The target is single-stranded DNA-binding protein from Bifidobacterium: MPQTMLTVRGNLGANPDYLPEKTMEDGAILPSKLQAVVYENRRVRTADGGWTDDPRGPVKTTVQLFGNAADTVRRIDMRQGDPVIAGGSIAEPAAYASSKDGQPDARNVINAQWLVYDSILYQRRKERAAEAEQRAGSSPSETQPATGEERS

The starting design is a 65-residue minibinder: MSKDERVRELYFELKAELEEKMGDPDKVRDNLAYYLNYLAKRFKKKGIMSEAEFFRKVRKIEAEQ

Modelled complex:
């Protein structure tokens, strides 16, 4: 039976949470878990035909990976704000939901098969940072040799 | 051991570990919820108890606190 798949593209709301694998005293093995929250900005059309951010704020989607996938993504060391793309199956509705203020958290949850950098936006961010360093370290009166950054 | 006692031991074992590893009570609460949902599915798959029975026992424990 095919599962419903969801793809989300946005920015990490915080550094991902990682829990290592745990073996319970009764022998059950809880796999490692990596959890991230992806914020997707919503845009709404203004009366004059322009666009603005939705006043309700971004859509928040919880992305979770388990086991080897979680361990692998952890080694990437993604940080709050990083542009990412994630995809996977919609998680079953939780029978037990935490609440912060007595209200259930209505956030979407996916069991992700991938969580990766949005390579276009990530590369542009690196280029903007390199340009800013060159401007801050360069002066028309400086005689320093030109600095070329190696690309990996 | 009774099913009640088994769930209680797992609940507090997991909670204590999360409190030790994490300083943020919100993270403890959220990750405890995820662990408990995982265990409920495992117990259902192994035929130990239904998810509904598992979470009735969890709610009883939380009402005591």
């Amino acid at each position: 039976m095919p599962q419903t798949m969801l793809t989300v593209r946005g920015n990490l709301g915080a550094n991902p949470d990682y829990l290592p694998e745990k073996t319970m005293e009764d022998g059950a093995i809880l796999p490692s878990k990596l959890q991230a929250v992806v914020y997707e900005n919503r845009r709404v059309r203004t009366a004059d035909g322009g666009w603005t951010d939705d006043p309700r704020g971004p859509v928040k989607t919880t992305v979770q990976l388990f086991g080897n996938a979680a361990d692998t993504v952890r080694r990437i060391d993604m940080r709050q704000g990083d542009p990412v793309i994630a995809g996977g199956s919609i998680a079953e509705p939780a029978a037990y939901a935490s609440s912060k203020d007595g209200q259930p958290d209505a956030r979407n949850v996916i069991n992700a098969q991938w969580l990766v950098y949005d390579s276009i936006l990530y590369q542009r961010r690196k280029e903007r940072a390199a340009e800013a360093e060159q401007r801050a370290g360069s002066s028309p009166s400086e005689t320093q040799p030109a600095t070329g950054e190696e690309r990996s | 051991m009774s099913k009640d006692e088994r769930v209680r031991e797992l609940y507090f074992e997991l909670k204590a570990e999360l409190e030790e590893k994490m300083g943020d009570p919100d993270k403890v609460r959220d990750n405890l919820a995820y662990y408990l949902n995982y265990l409920a599915k495992r117990f259902k798959k192994k035929g130990i108890m239904s998810e509904a029975e598992f979470f009735r026992k969890v709610r009883k424990i939380e009402a005591e606190q």

The site has two parts. One centres on target strands, where hydrophobic Leu19, Met24 and Leu30 lie among charged residues, and the other is a target loop carrying Tyr96. All structures and binding outcomes here are computed, and none has been measured.

## Round 1: E17Q and N37L

Binder Glu17, in helix 1, forms a salt bridge with target Lys22, and Asn37, in helix 2, hydrogen-bonds to the backbone of target Tyr96. Do E17Q and N37L push affinity up or down?

Neither, the prediction suggests, so the starting design stays. Gln17 still rests against target Lys22, while Leu37 loses the hydrogen bond. New contacts elsewhere, including a salt bridge from binder Asp30 to target Arg107, may compensate.

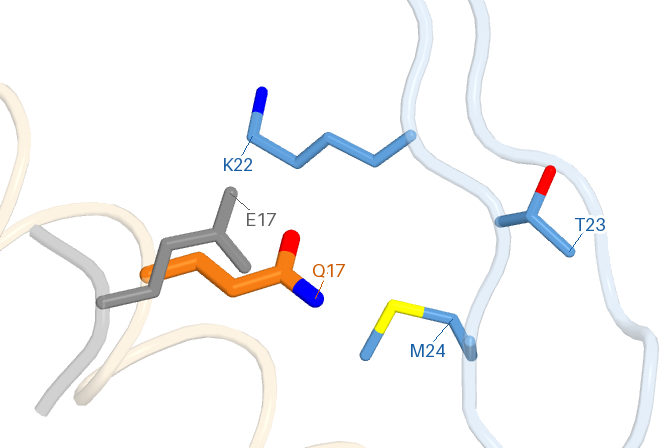
E17Q, with the old side chain gray, the new one orange, and target Lys22, Thr23 and Met24 blue. Each close-up shows one of several predicted models, with close polar atoms joined by dashes; the description keeps to bonds found in a majority of the models.

## Round 2: E13Q and E51R

Binder Glu13, in helix 1, pairs with target Lys22 and touches Met24, while Glu51, in helix 3, has no steady partner. Are E13Q and E51R bad news for binding?

No, the predicted news is neutral, and neither is kept. Both new side chains only graze the target, so the Glu13 salt bridge looks dispensable.

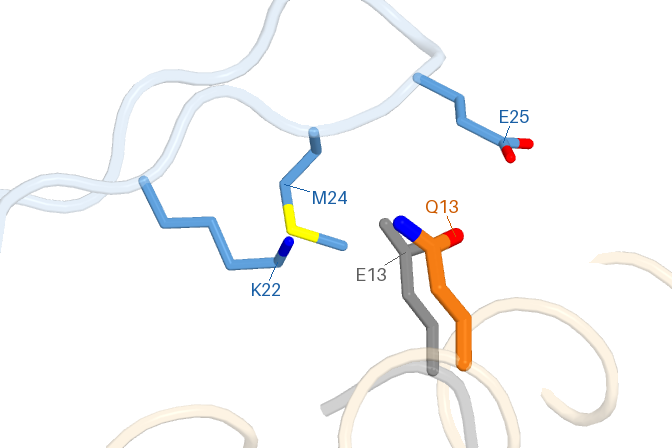
E13Q beside target Lys22, Met24 and Glu25.

## Round 3: E13W and F55M

Binder Phe55, in helix 3, leans on target Tyr96. What does F55M do to binding, together with E13W beside target Lys22 and Met24?

The pair sharply weakens predicted binding and is dropped. No reliable pose emerges, so contacts cannot tell us whether tryptophan's bulk or the lost phenyl ring is responsible.

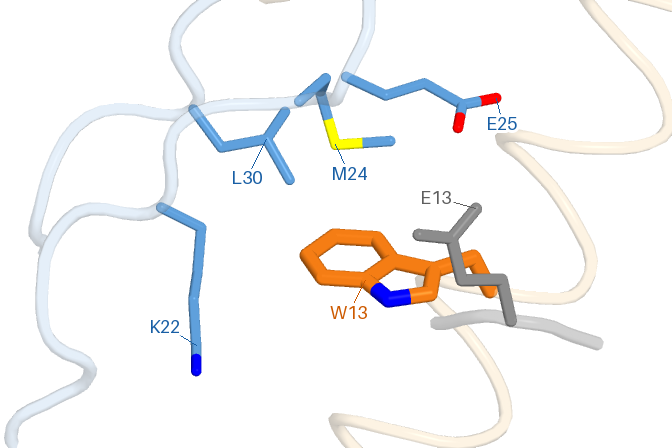
E13W near target Lys22, Met24, Glu25 and Leu30.

## Round 4: N31Q and L36Y

In binder helix 2, Asn31 touches target Leu19 and hydrogen-bonds to Lys33, while Leu36 meets target Tyr96. What would you expect from N31Q and L36Y?

Probably weaker binding, according to the model, and the placement becomes uncertain. Both replacements are larger and may crowd the interface. Neither is kept.

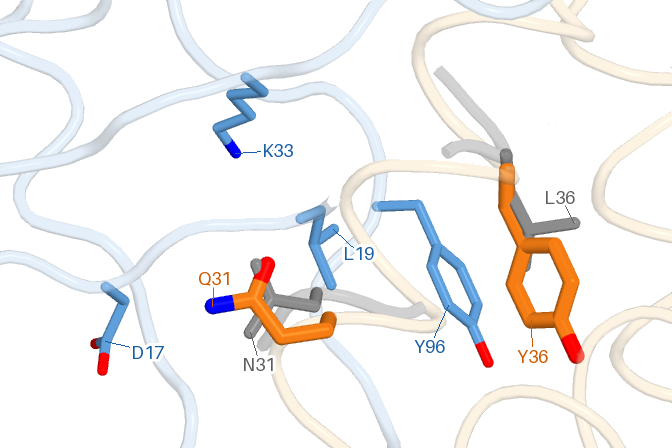
N31Q and L36Y with target Asp17, Leu19, Lys33 and Tyr96.

## Round 5: A33F and E62L

Binder Ala33, in helix 2, and Glu62, in helix 3, both touch target Tyr96, with Glu62 adding a hydrogen bond. Would A33F and E62L leave binding unaffected?

Yes, predicted binding is essentially unchanged, so the start stays. Phe33 keeps the Tyr96 contact and Leu62 loses it, suggesting that the hydrogen bond is optional.

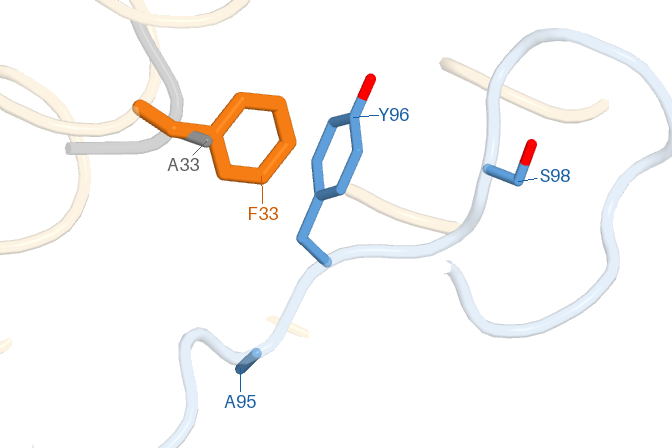
A33F beside target Ala95, Tyr96 and Ser98.

## Round 6: L18K and E62R

Binder Leu18, in helix 1, sits against target Leu19, and Glu62 bonds to target Tyr96. Do L18K and E62R improve affinity?

No, predicted affinity drops steeply, with no dependable pose, and both are discarded. Putting a charge against hydrophobic Leu19 is a plausible cause, though Arg62 may contribute.

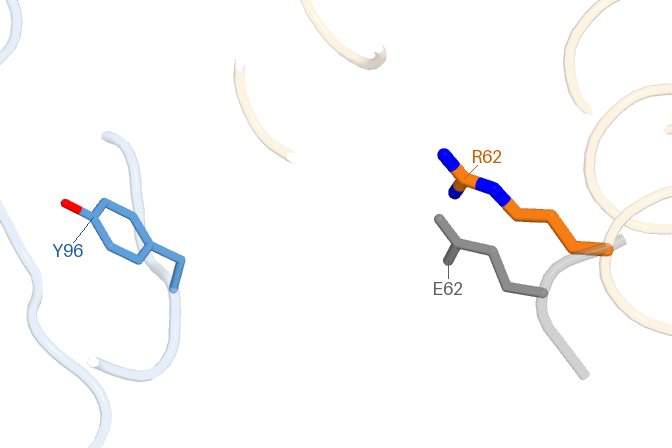
E62R beside target Tyr96.

## Round 7: L36Y and F55Y

Binder Leu36 and Phe55 both press on target Tyr96. Do L36Y and F55Y move affinity up or down?

Down, in the prediction, so neither stays. The pose is unresolved, but this hydrophobic cluster may have little room for extra bulk or hydroxyl groups.

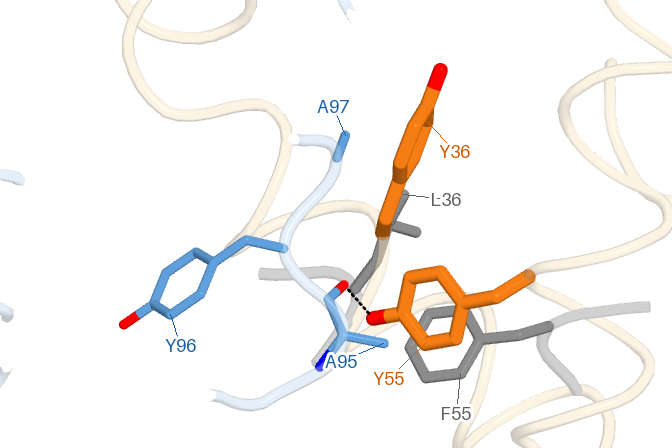
F55Y and L36Y near target Ala95, Tyr96 and Ala97.

## Round 8: L14K and Y38L

Binder Leu14, in helix 1, touches target Lys22 and Met24. Tyr38, in helix 2, lies on target Leu30 and Pro31 and hydrogen-bonds to the Ile29 backbone. Do L14K and Y38L spell trouble?

Yes, predicted binding suffers badly, and the start remains the best design so far. No clear pose forms. Possibly Lys14 repels target Lys22, or leucine cannot fill the ring's place.

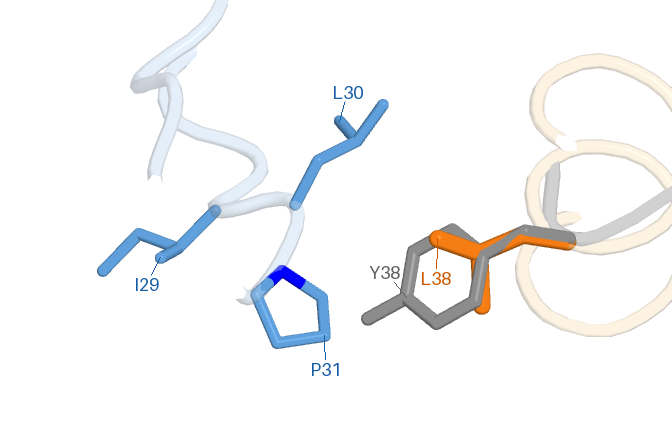
Y38L laid onto the earlier design's pose, with target Ile29, Leu30 and Pro31.

## Round 9: R29W and E62W

Binder Arg29, in helix 2, touches target Ser99, in the loop where Glu62 meets target Tyr96. What do R29W and E62W do to binding?

Nothing notable is predicted, and neither is kept. Neither tryptophan holds a steady contact, and binder Phe55 slips off target Tyr96. Binder Asp30 reaches target Gln35 and Arg107, perhaps offsetting those losses.

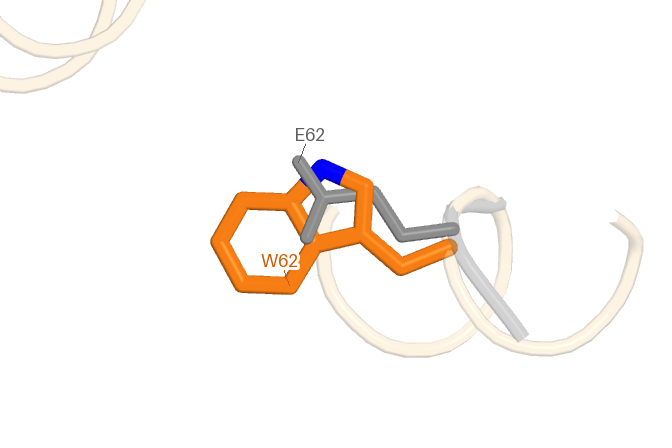
E62W, with the old binder laid onto the new pose and no target residue near enough to draw.

## Round 10: M22W and Y38F

Binder Met22, in a loop, touches target Leu19, and Tyr38 bonds to the backbone of target Ile29. What, if anything, should M22W and Y38F do?

They strengthen predicted binding, and this becomes the best design so far. Trp22 covers target Tyr18 and Leu19. Phe38 gives up the hydrogen bond but nestles among target Met24, Ala28, Ile29 and Leu30. Broader hydrophobic packing probably helps, though the credit cannot be divided.

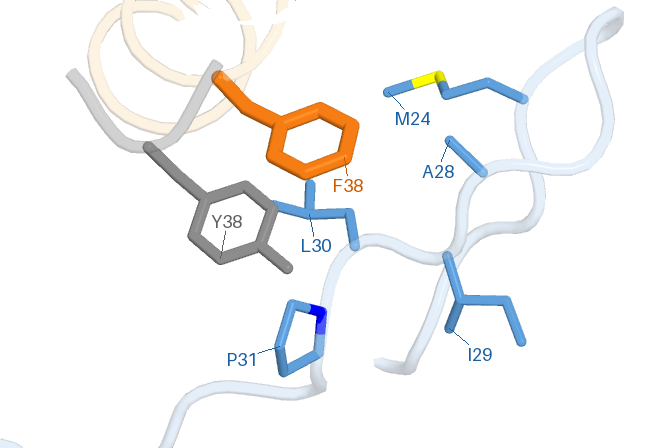
Y38F among target Met24, Ala28, Ile29, Leu30 and Pro31.

## Round 11: Y35A and R42Y

In binder helix 2, Tyr35 touches target Leu19, Lys22 and Leu30, while Arg42 pairs with target Asp26 and touches Ala28. Is it true that Y35A and R42Y make no difference?

No, predicted binding falls a long way, and both are dropped. Ala35 reaches only target Leu30, Tyr42 loses the salt bridge, and binder Phe38 leaves target Met24 and Ala28. Lost packing and lost charge pairing could both matter.

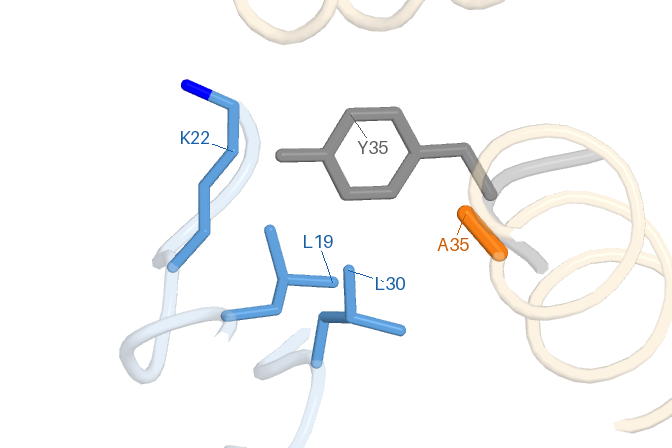
Y35A with target Leu19, Lys22 and Leu30.

## Round 12: L14V and F38M

Binder Leu14 now touches target Lys22, and Phe38 occupies the patch around target Met24 and Leu30. Do L14V and F38M improve affinity?

No, modelled affinity plunges, and neither is kept. There is no trustworthy pose to inspect, but the result fits round 8 in hinting that position 38 prefers a ring, position 14 prefers leucine, or both.

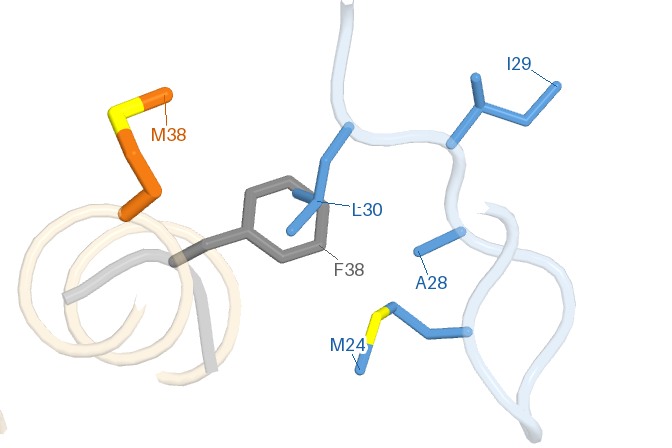
F38M with target Met24, Ala28, Ile29 and Leu30.

## Round 13: Y35M

Binder Tyr35 lies across target Leu19, Lys22 and Leu30. Does Y35M send affinity up or down?

Up, by prediction, and it is carried forward. Met35 keeps both target leucines, and binder Asp30 gains a hydrogen bond to target Gln35 and a salt bridge to Arg107. Flexible methionine may fit better than tyrosine while offering reach that alanine lacks.

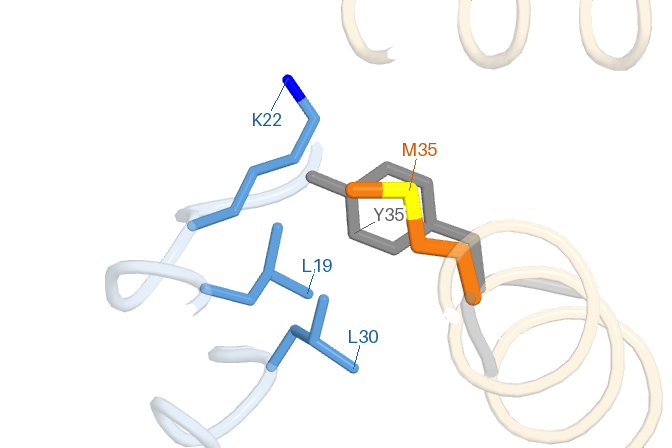
Y35M with target Leu19, Lys22 and Leu30.

## Round 14: Y34F and F55M

Binder Tyr34, in helix 2, touches target Leu19, Leu30, Lys33 and Phe66 and hydrogen-bonds to the Pro31 backbone. Phe55 rests on target Tyr96. Are Y34F and F55M bad news?

Yes, predicted binding suffers greatly, no firm pose remains, and both are dropped. The lost hydroxyl may matter, but F55M also features in round 3's steep decline.

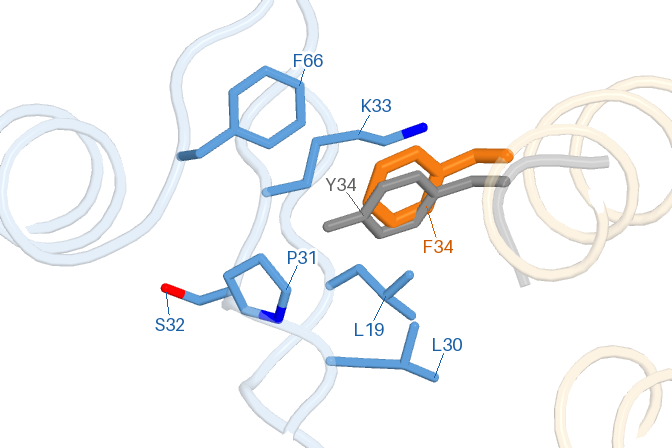
Y34F amid target Leu19, Leu30, Pro31, Lys33 and Phe66.

## Round 15: R6K and W22Y

Binder Arg6, in helix 1, currently has no steady partner, and Trp22 covers target Tyr18 and Leu19. What do R6K and W22Y do to binding?

They strengthen it in the model, and both join the best design so far. Lys6 forms a salt bridge with target Glu25, while Tyr22 hydrogen-bonds to target Asp17 and the Tyr18 backbone. Either set of polar contacts could explain the gain.

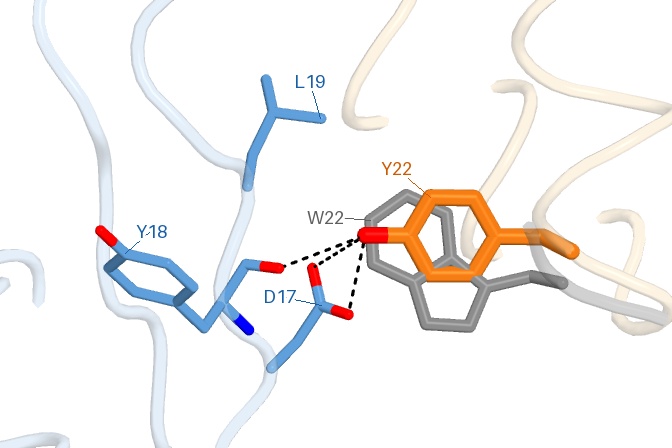
W22Y beside target Asp17, Tyr18 and Leu19.

## Round 16: R42S

Binder Arg42 pairs with target Asp26 and lies against Ala28. What would you expect R42S to do?

It is predicted to weaken binding greatly, so arginine stays. Ser42 merely brushes target Ala28, and binder Asp30 loses its links to target Gln35 and Arg107. This lone mutation suggests that arginine's charge and reach matter here.

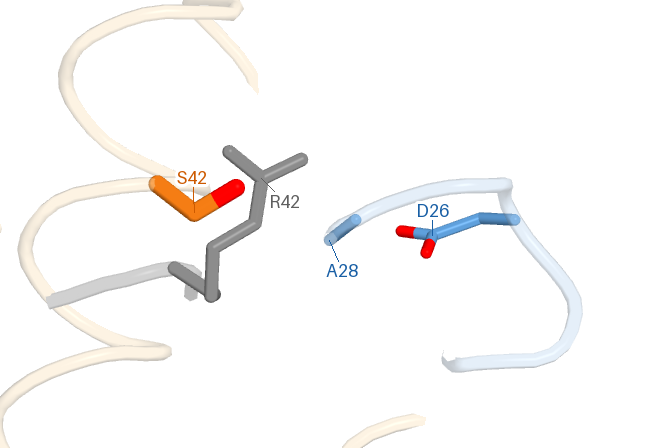
R42S with target Asp26 and Ala28.

## Round 17: N31S and L39F

Binder Asn31 hydrogen-bonds to target Asp17 and Lys33 and touches Leu19. Leu39, also in helix 2, meets target Met24. Do N31S and L39F improve affinity?

No, computed affinity drops sharply, and neither is kept. Phe39 still touches target Met24, but Ser31 loses the hydrogen bonds, and binder Lys6 parts from target Glu25. Serine is probably too short, although the bulkier Phe39 may share the blame.

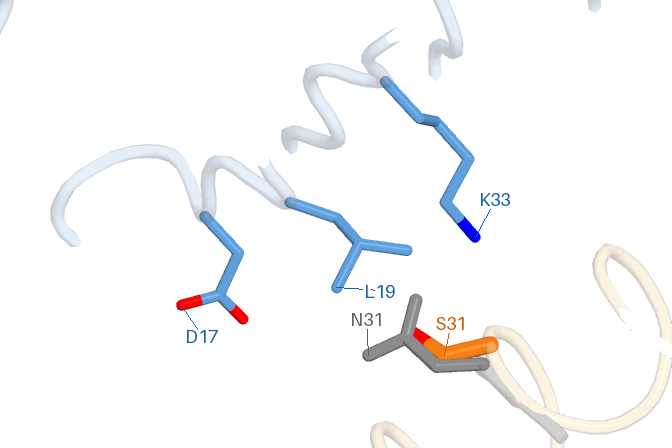
N31S with target Asp17, Leu19 and Lys33.

## What this target wants

The best design overall carries R6K, M22Y, Y35M and Y38F, and has a confidently modelled interface and far better predicted binding than the start: MSKDEKVRELYFELKAELEEKYGDPDKVRDNLAYMLNFLAKRFKKKGIMSEAEFFRKVRKIEAEQ

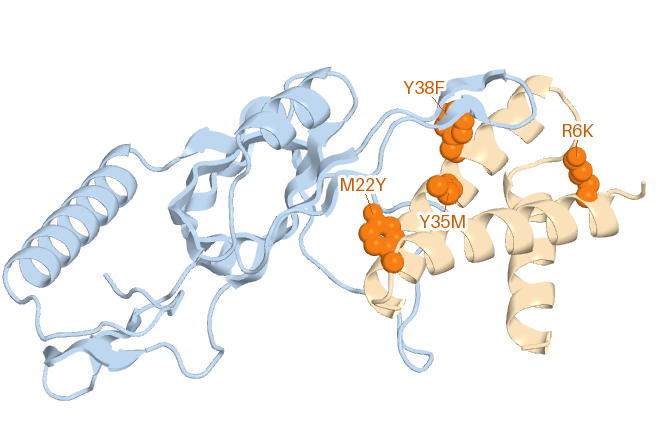
The final complex, with the target pale blue, the binder pale orange and side chains that differ from the start as orange spheres.

The predictions favor an interface carried by binder helix 2. Tyr34, flexible Met35 and aromatic Phe38 cover the target's hydrophobic Leu19, Met24 and Leu30, helped by binder Leu14 and Leu39. Around that patch they favor well-matched polar groups: a long, positive Arg42 for target Asp26, Asn31 for target Asp17 and Lys33, and, tested only together, Tyr22 for target Asp17 and Lys6 for target Glu25. Against target Tyr96, they favor keeping binder Leu36 and Phe55.

The predictions argue most directly against cutting binder Arg42 down to serine. Paired mutations also caution against lysine at binder positions 14 or 18, alanine at 35, tyrosine at 36, resizing Asn31, and losing the rings at 38 or 55. The polar bonds made by binder Glu13, Glu17, Asn37 and Glu62 appear more negotiable.